# Designing a minibinder against a DUF1569 protein

The target is a DUF1569 domain-containing protein from Bacteroidota.

Target sequence: MQEIDKQILRLESYKASEKQLNISISNAPISWHIYHSLMVIIEVCKALKKSSPDEYKPNFNFKRIYIFLLGKFPRGKVRAPSSVNQKESASVEEINKLMIEAKDLIQSSLTIHKNANFKHPIFGILNKKQTHEFLVLHTQHHIKIIEDILLS

Starting binder: MPSPRERLLERLEAAIDRLKRAEDAEEAEERFIKLLRRDPGLRALFLAIMGRQFDDHEEGLQRWIDRLRRQQ

In silico complex, binder last:
Amino acid sequence: MQEIDKQILRLESYKASEKQLNISISNAPISWHIYHSLMVIIEVCKALKKSSPDEYKPNFNFKRIYIFLLGKFPRGKVRAPSSVNQKESASVEEINKLMIEAKDLIQSSLTIHKNANFKHPIFGILNKKQTHEFLVLHTQHHIKIIEDILLS
Amino acid sequence: MPSPRERLLERLEAAIDRLKRAEDAEEAEERFIKLLRRDPGLRALFLAIMGRQFDDHEEGLQRWIDRLRRQQ
């Protein structure tokens, strides 16, 4: 079982706590963190599948290197965006559909070309391997926020 | 004689220089990350330098997602 699959299961386990909020930790409730994590997985995997591998040009990006080396997204400098509190979670039915879709897209993205690529607004162009690493780190970031809300 | 910290900075600068000069950027990035993972002093120095310059990348990602959702 890949790490991202374990993370989706973990997000699923937090559905029962979806309405919990702690503004000192995040201006968004747990439901938004679940929804957002799933939407990022889905849309990034779609971007990989739509990409042209021939257009991938390897490059380096120090912010990407920093995040991959650190193994987590730093929270001390980054707050949840102020506009996030306007994004209500999808219904439970929609979240369940997104979980199925995310699992399917992860699985189908494993066998695509290694130079399938995703253009991240800050980290530059990521190939398949780097994109999957990014998805794990991004999902981990939101899981840790959820867990902090639950412990508060 | 350079101090231990000065030697560490020189080693980091040399590693960055090799990264910038590499023909295969992906392979060079992987080698650079492996080097830093094996060397706690170099890793700590690099993280300290980069940590002062880190931007809020979550807003950019969220704006990208919001744009894609509006197109649906």

Every structure here is a prediction, and every statement about binding is inferred from those structures rather than measured.

## Helices 2 and 4 and the loop before helix 4

What happens when the starting binder takes the replacements E29D and L61A?

Result: Predicted binding is about the same, so the start remains the running best. In helix 2, the shorter Asp29 keeps the salt bridge to target Arg64 and the packing on Ile65, and adds a hydrogen bond to Gln130. In helix 4, Ala61 gives up leucine's contacts with target Val40 and His138. The pose shifts, and gains may offset losses.

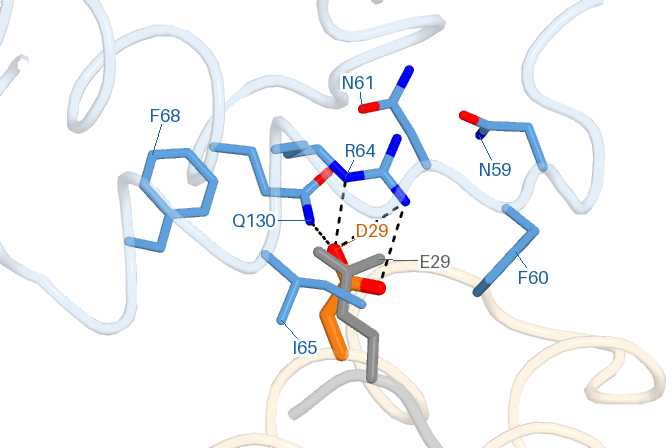
E29D near target Arg64, Ile65 and Gln130, with the old side chain gray, the new one orange and target residues blue. These views use one predicted model apiece and draw its polar contacts as dashes; some don't hold up in repeat predictions, and the text doesn't count them.

How does the binder fare with F32V and E59R?

Result: It is predicted to bind worse, and no reliable pose emerges. Binder Phe32 had rested on target Ile65, while Glu59 had no stable partner. Either the lost ring or the reversed charge could be responsible.

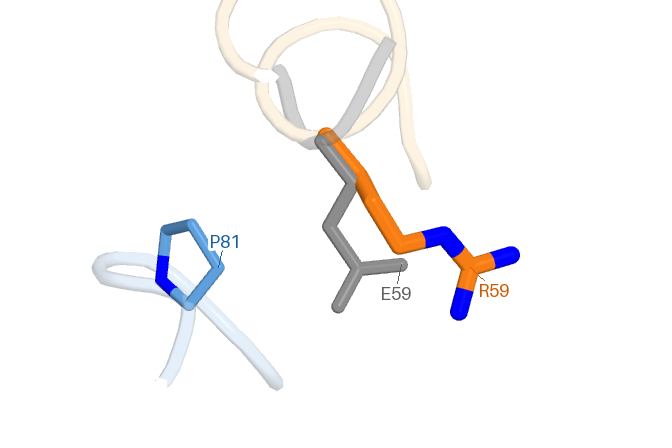
E59R beside target Pro81.

What about E26A and I33L, both in helix 2?

Result: This pair is predicted to bind better and becomes the running best. Ala26 gives up a hydrogen bond to target Asn127, while position 33 moves its packing from target Ile65 to Phe68 and Leu69. Leucine branches farther from the backbone than isoleucine and may fit this hydrophobic surface better, though neither replacement is tried alone.

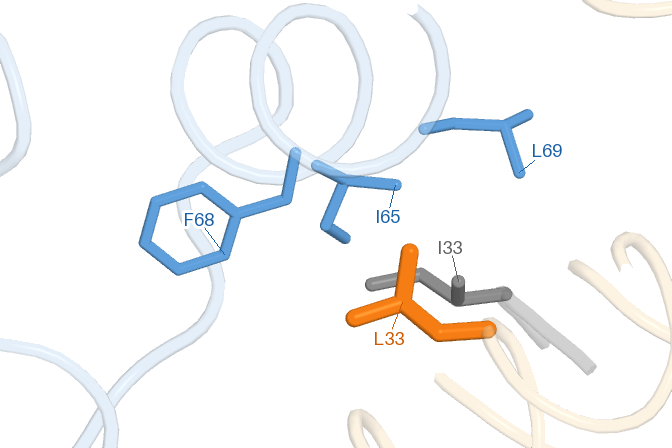
I33L with target Ile65, Phe68 and Leu69.

Does D56G, in the loop before helix 4, make a difference?

Result: Predicted binding improves, and Gly56 is carried forward. Asp56 had no steady contact in the running best, and glycine only grazes target Ile122. Next door, however, binder His57 gains packing on target Phe134 and His138. Glycine's flexibility may let the loop settle differently.

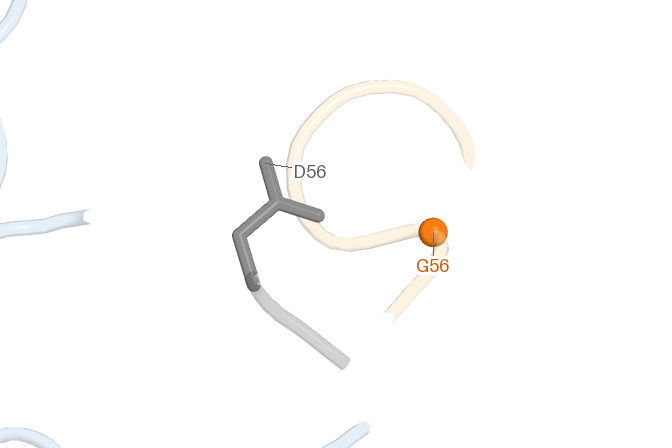
D56G, with the old binder overlaid on the new pose and no target residue near enough to draw.

What follows from introducing two aspartates, F32D and E58D?

Result: The variant is predicted to bind far worse, and its placement is uncertain. Binder Phe32 had packed on target Ile65, a poor neighbour for a charged group. Glu58 had hydrogen-bonded to target His36, His138 and His142, which a shorter acid may not reach. This step cannot separate the two effects.

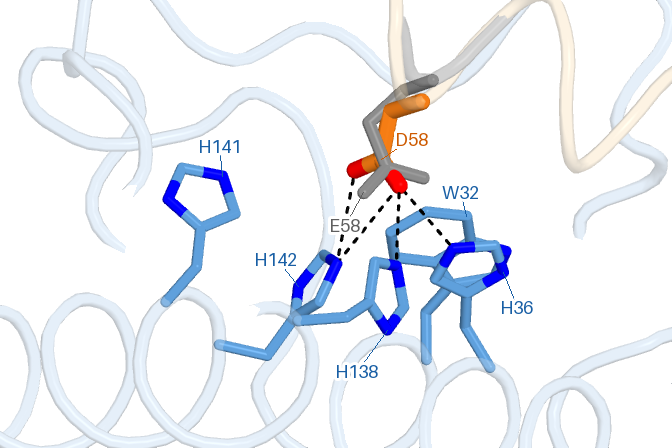
E58D with target His36, His138 and His142.

## The flanks of the interface

How do A25F in helix 2 and I65M in helix 4 play out?

Result: Predicted binding is far worse. Phe25 keeps alanine's contact with target Pro58 and adds Phe60, but Met65 loses isoleucine's packing on target Val40. Binder His57 also leaves target Phe134 and His138, and binder Arg69 leaves Met39. An added aromatic contact does not guarantee a better design.

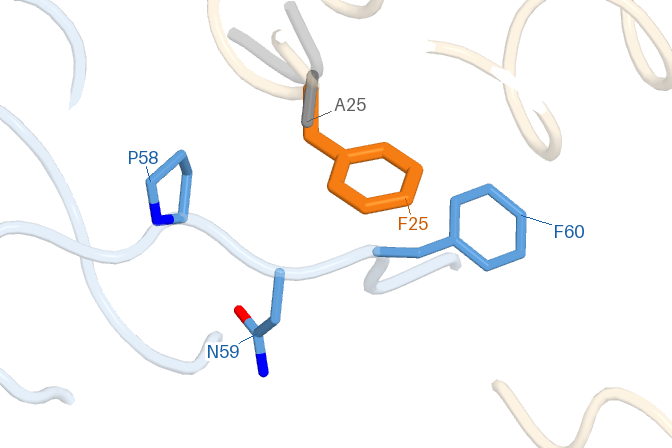
A25F beside target Pro58, Asn59 and Phe60.

What do R37K and E59H do?

Result: Together they are predicted to bind worse. Binder Arg37 had hydrogen-bonded to the backbone of target Phe68, whereas Lys37 merely brushes Leu69. His59 finds a new contact with target Pro81, but binder Leu47 loses Leu70. Lysine keeps the charge without arginine's broad hydrogen-bonding group, which may contribute.

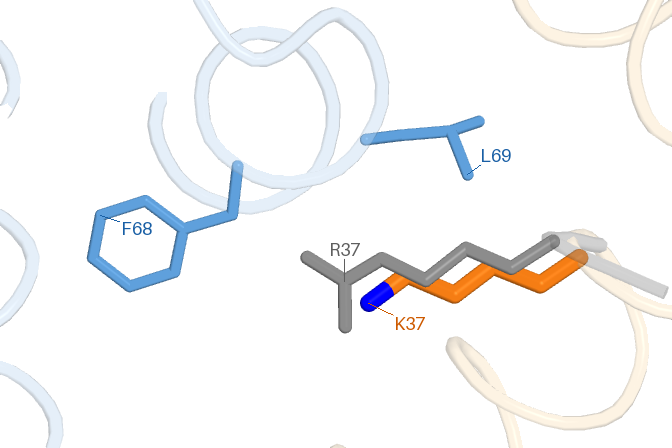
R37K near target Phe68 and Leu69.

What if helix 4 receives E58I and I65Q?

Result: Predicted binding hardly changes, and the running best stands. The pose shifts as Ile58 trades the histidine hydrogen bonds for packing on target Pro74 and Gly76. Gln65 leaves target Val40 to pack on His36 and His138, hydrogen-bonding to the latter. Binder Glu58 therefore seems dispensable, at least alongside Gln65.

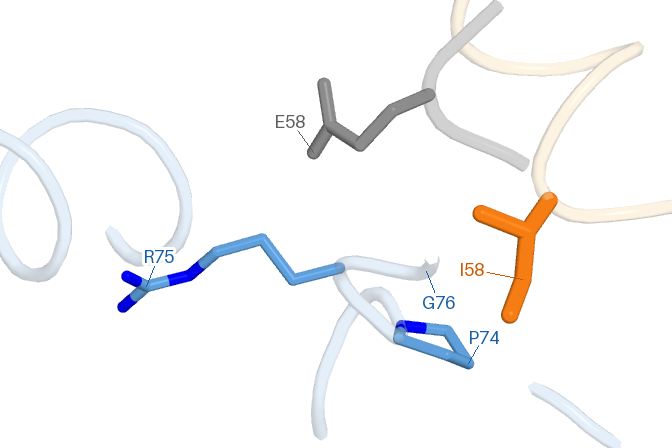
E58I near target Pro74, Arg75 and Gly76, with the old binder overlaid on the new pose.

Where do R43K in helix 3 and H57T in the following loop lead?

Result: The design is predicted to bind better and takes over as the running best. Lys43 packs on target Leu69 as arginine did, while Thr57 gives up histidine's contacts with target Phe73, Phe134 and His138. In the shifted pose, binder Glu29 gains packing on target Phe60 and a hydrogen bond to the Asn61 backbone, and binder Leu33 adds Ile65. The benefit may come from this reseating of helix 2.

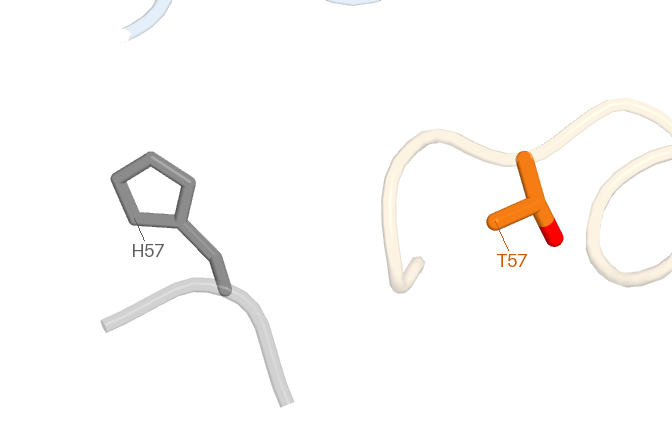
H57T, with the old binder overlaid on the new pose and no target residue within drawing range.

## Around the target's Phe60, Phe62 and Tyr66

How does the running best respond to K20V and L61V?

Result: It is predicted to bind worse. In helix 1, Val20 packs on target Phe60, which lysine scarcely reached, and Val61 keeps the contact that Leu61 now makes with target Phe62. Yet binder Glu29 loses target Phe60 and Asn61, and Lys43 loses Leu69. Valine is a modest helix former, which might disturb the fit.

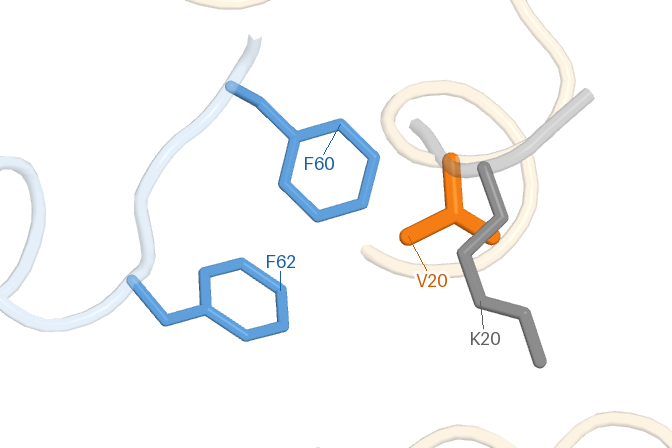
K20V with target Phe60 and Phe62.

What comes of enlarging two helix 3 residues with M50F and G51L?

Result: Binding is expected to be worse. Phe50 keeps methionine's contacts with target Phe62 and Tyr66 and adds Lys63, while Leu51, like glycine, only skims Tyr66. Binder Leu47 loses target Leu70, and Glu29 loses its bond to Asn61. The extra bulk may nudge neighbours out of position.

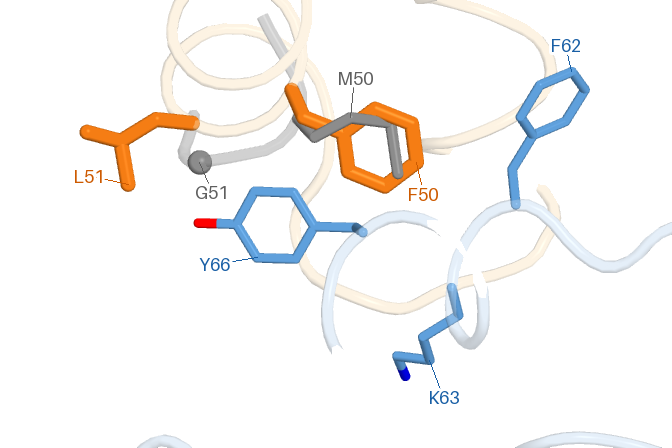
M50F and G51L against target Phe62, Lys63 and Tyr66.

What happens with E29L plus K43R, which restores the original arginine?

Result: This variant is predicted to bind far worse, with no dependable pose. Leucine can form neither binder Glu29's salt bridge to target Arg64 nor its hydrogen bond to Asn61. Since Arg43 packed on target Leu69 in earlier designs, as Lys43 does, the lost acid is the likelier cause, though it is not isolated.

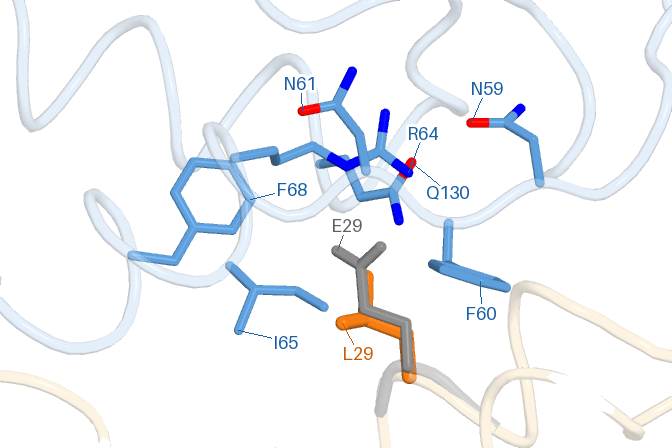
E29L among target Phe60, Asn61, Arg64 and Ile65.

And G51Q combined with L61V?

Result: The prediction is for worse binding. Gln51 packs on target Tyr66, which glycine hardly touched, and Val61 stays on Phe62. Binder Glu29, however, loses target Phe60 and Asn61. Both replacements of Gly51 and both uses of Val61 fare worse, but always in pairs, so the cause stays open.

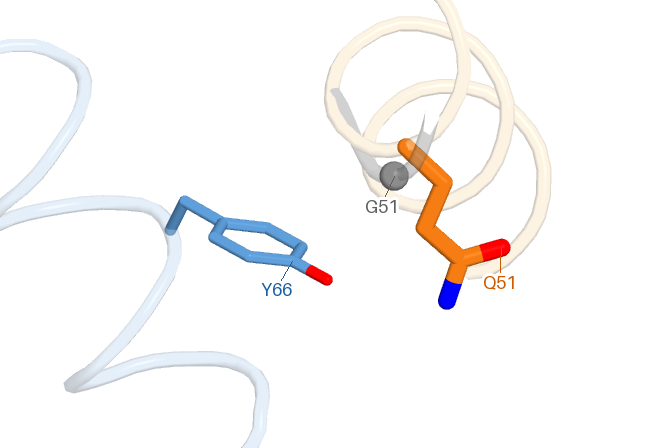
G51Q beside target Tyr66.

What does F46L do on its own?

Result: It is predicted to bind worse. In helix 3, binder Phe46 spans target Phe62, Ile65, Tyr66 and Leu69, whereas leucine reaches only Leu69. Binder Leu33 also loses target Ile65, and Glu29 its bond to Asn61. Hydrophobicity alone seems insufficient here, and the ring's breadth probably matters.

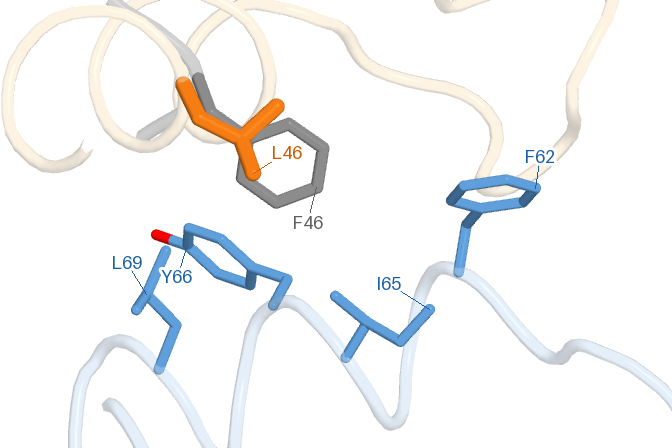
F46L facing target Phe62, Ile65, Tyr66 and Leu69.

## The loops and the face of helix 2

How does F54D, in the loop after helix 3, turn out?

Result: Predicted binding gets worse. Binder Phe54 only grazed target Phe62, and Asp54 gains a hydrogen bond from its backbone to target Lys63. Farther away, binder Glu29 loses target Phe60 and Asn61, and Ala26 loses Pro58. The ring may help position the binder indirectly.

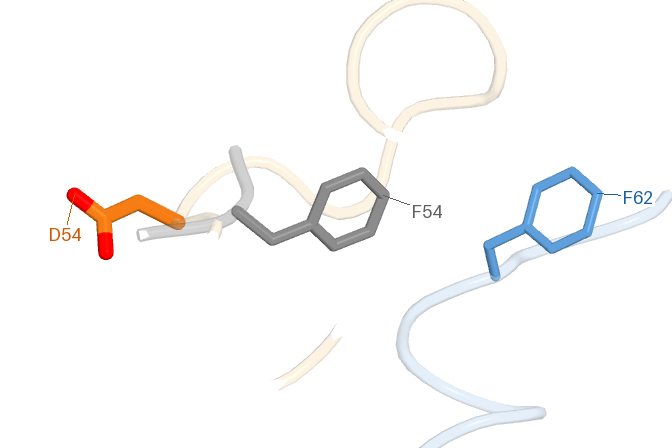
F54D near target Phe62.

What about D24E, in the loop leading into helix 2?

Result: The variant is predicted to bind worse. Binder Asp24 lightly touched target Pro58, and Glu24 has no lasting contact. Binder Glu29 loses target Phe60 and Asn61, and Leu33 loses Ile65. Aspartate often caps the start of a helix better than glutamate, which could explain the effect.

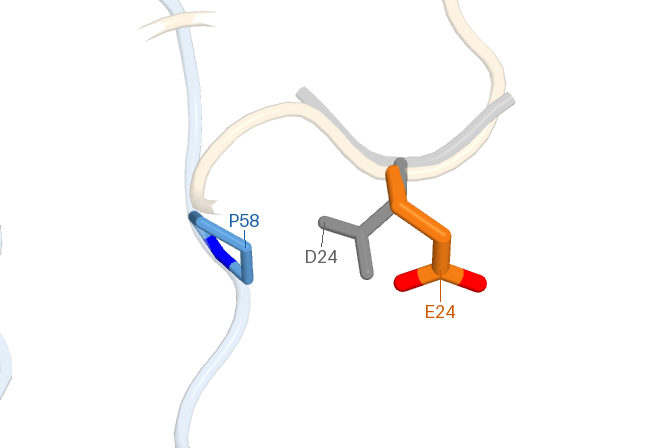
D24E beside target Pro58.

What is the effect of K20S with L33M?

Result: The pair is predicted to bind worse. Ser20 brushes target Phe60 as lysine did, and Met33 keeps leucine's contacts with target Ile65, Phe68 and Leu69. These local contacts do not explain the decline, although binder Glu29 again loses its bond to target Asn61, and Lys43 loses Leu69.

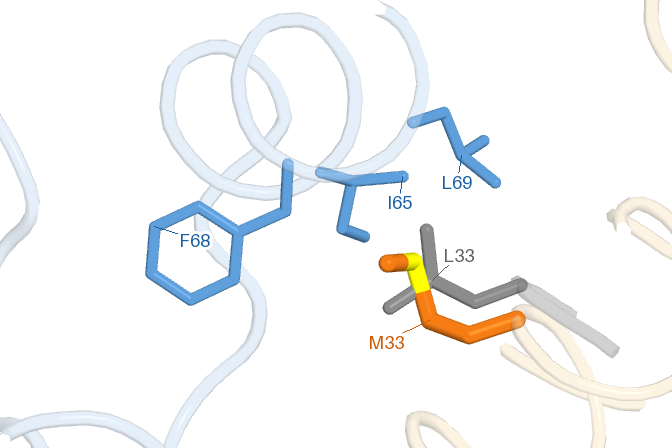
L33M with target Ile65, Phe68 and Leu69.

How do E29D and F32L work together?

Result: They are predicted to bind far worse. Asp29 keeps target Arg64 and Ile65 but misses Phe60 and the Asn61 backbone, while Leu32 still packs on Ile65. E29D was tolerated alongside L61A in the first step, before binder Glu29 had gained those extra contacts. Glutamate's length may matter in this pose, or the loss of the Phe32 ring may be the problem.

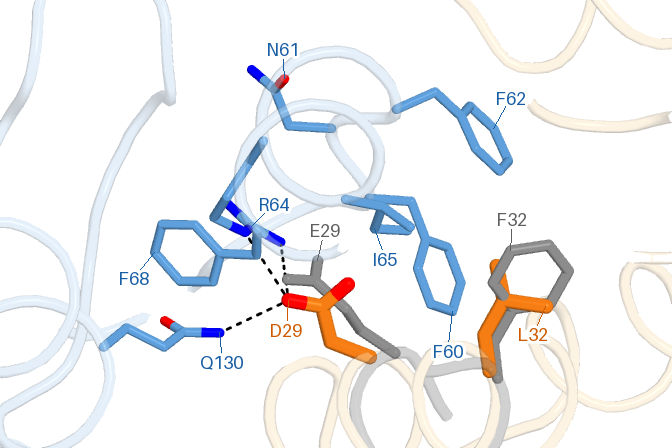
E29D and F32L near target Phe60, Asn61, Arg64 and Ile65.

## The interface as a whole

The best design carries E26A, I33L, R43K, D56G and H57T. It is predicted to bind far better than the start, with a confidently modelled interface.

Final binder: MPSPRERLLERLEAAIDRLKRAEDAAEAEERFLKLLRRDPGLKALFLAIMGRQFDGTEEGLQRWIDRLRRQQ

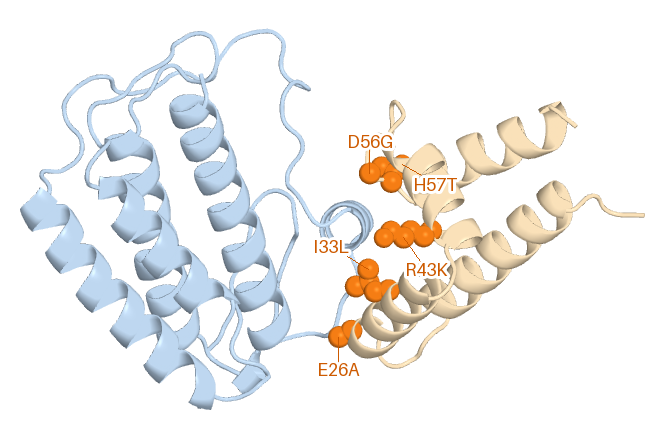
The final complex, with the target pale blue, the binder pale orange and side chains that differ from the start as orange spheres.

The predictions favor hydrophobic coverage of the target helix bearing Phe62, Ile65, Tyr66, Phe68, Leu69 and Leu70. Binder Phe46 sits at the centre and appears to need its ring, supported by Leu19, Leu33, Leu36, Leu47 and Met50. Phe32 is also worth keeping, since every variant lacking it fares worse, though each has a second replacement.

At the rim, they favor binder Glu29 reaching target Arg64 and the Asn61 backbone, Glu30 pairing with Lys129, and Arg37 meeting Glu133 and the Phe68 backbone. Most of helix 4's starting contacts disappear, and the loop before it does well with the small Gly56 and Thr57.

The predictions argue against removing the acid at binder position 29, adding bulk at 25, 50 or 51, or replacing Asp24 or Phe54 just because they make little contact. Above all, they disfavor gaining a local contact at the expense of helix 2's fit against the target.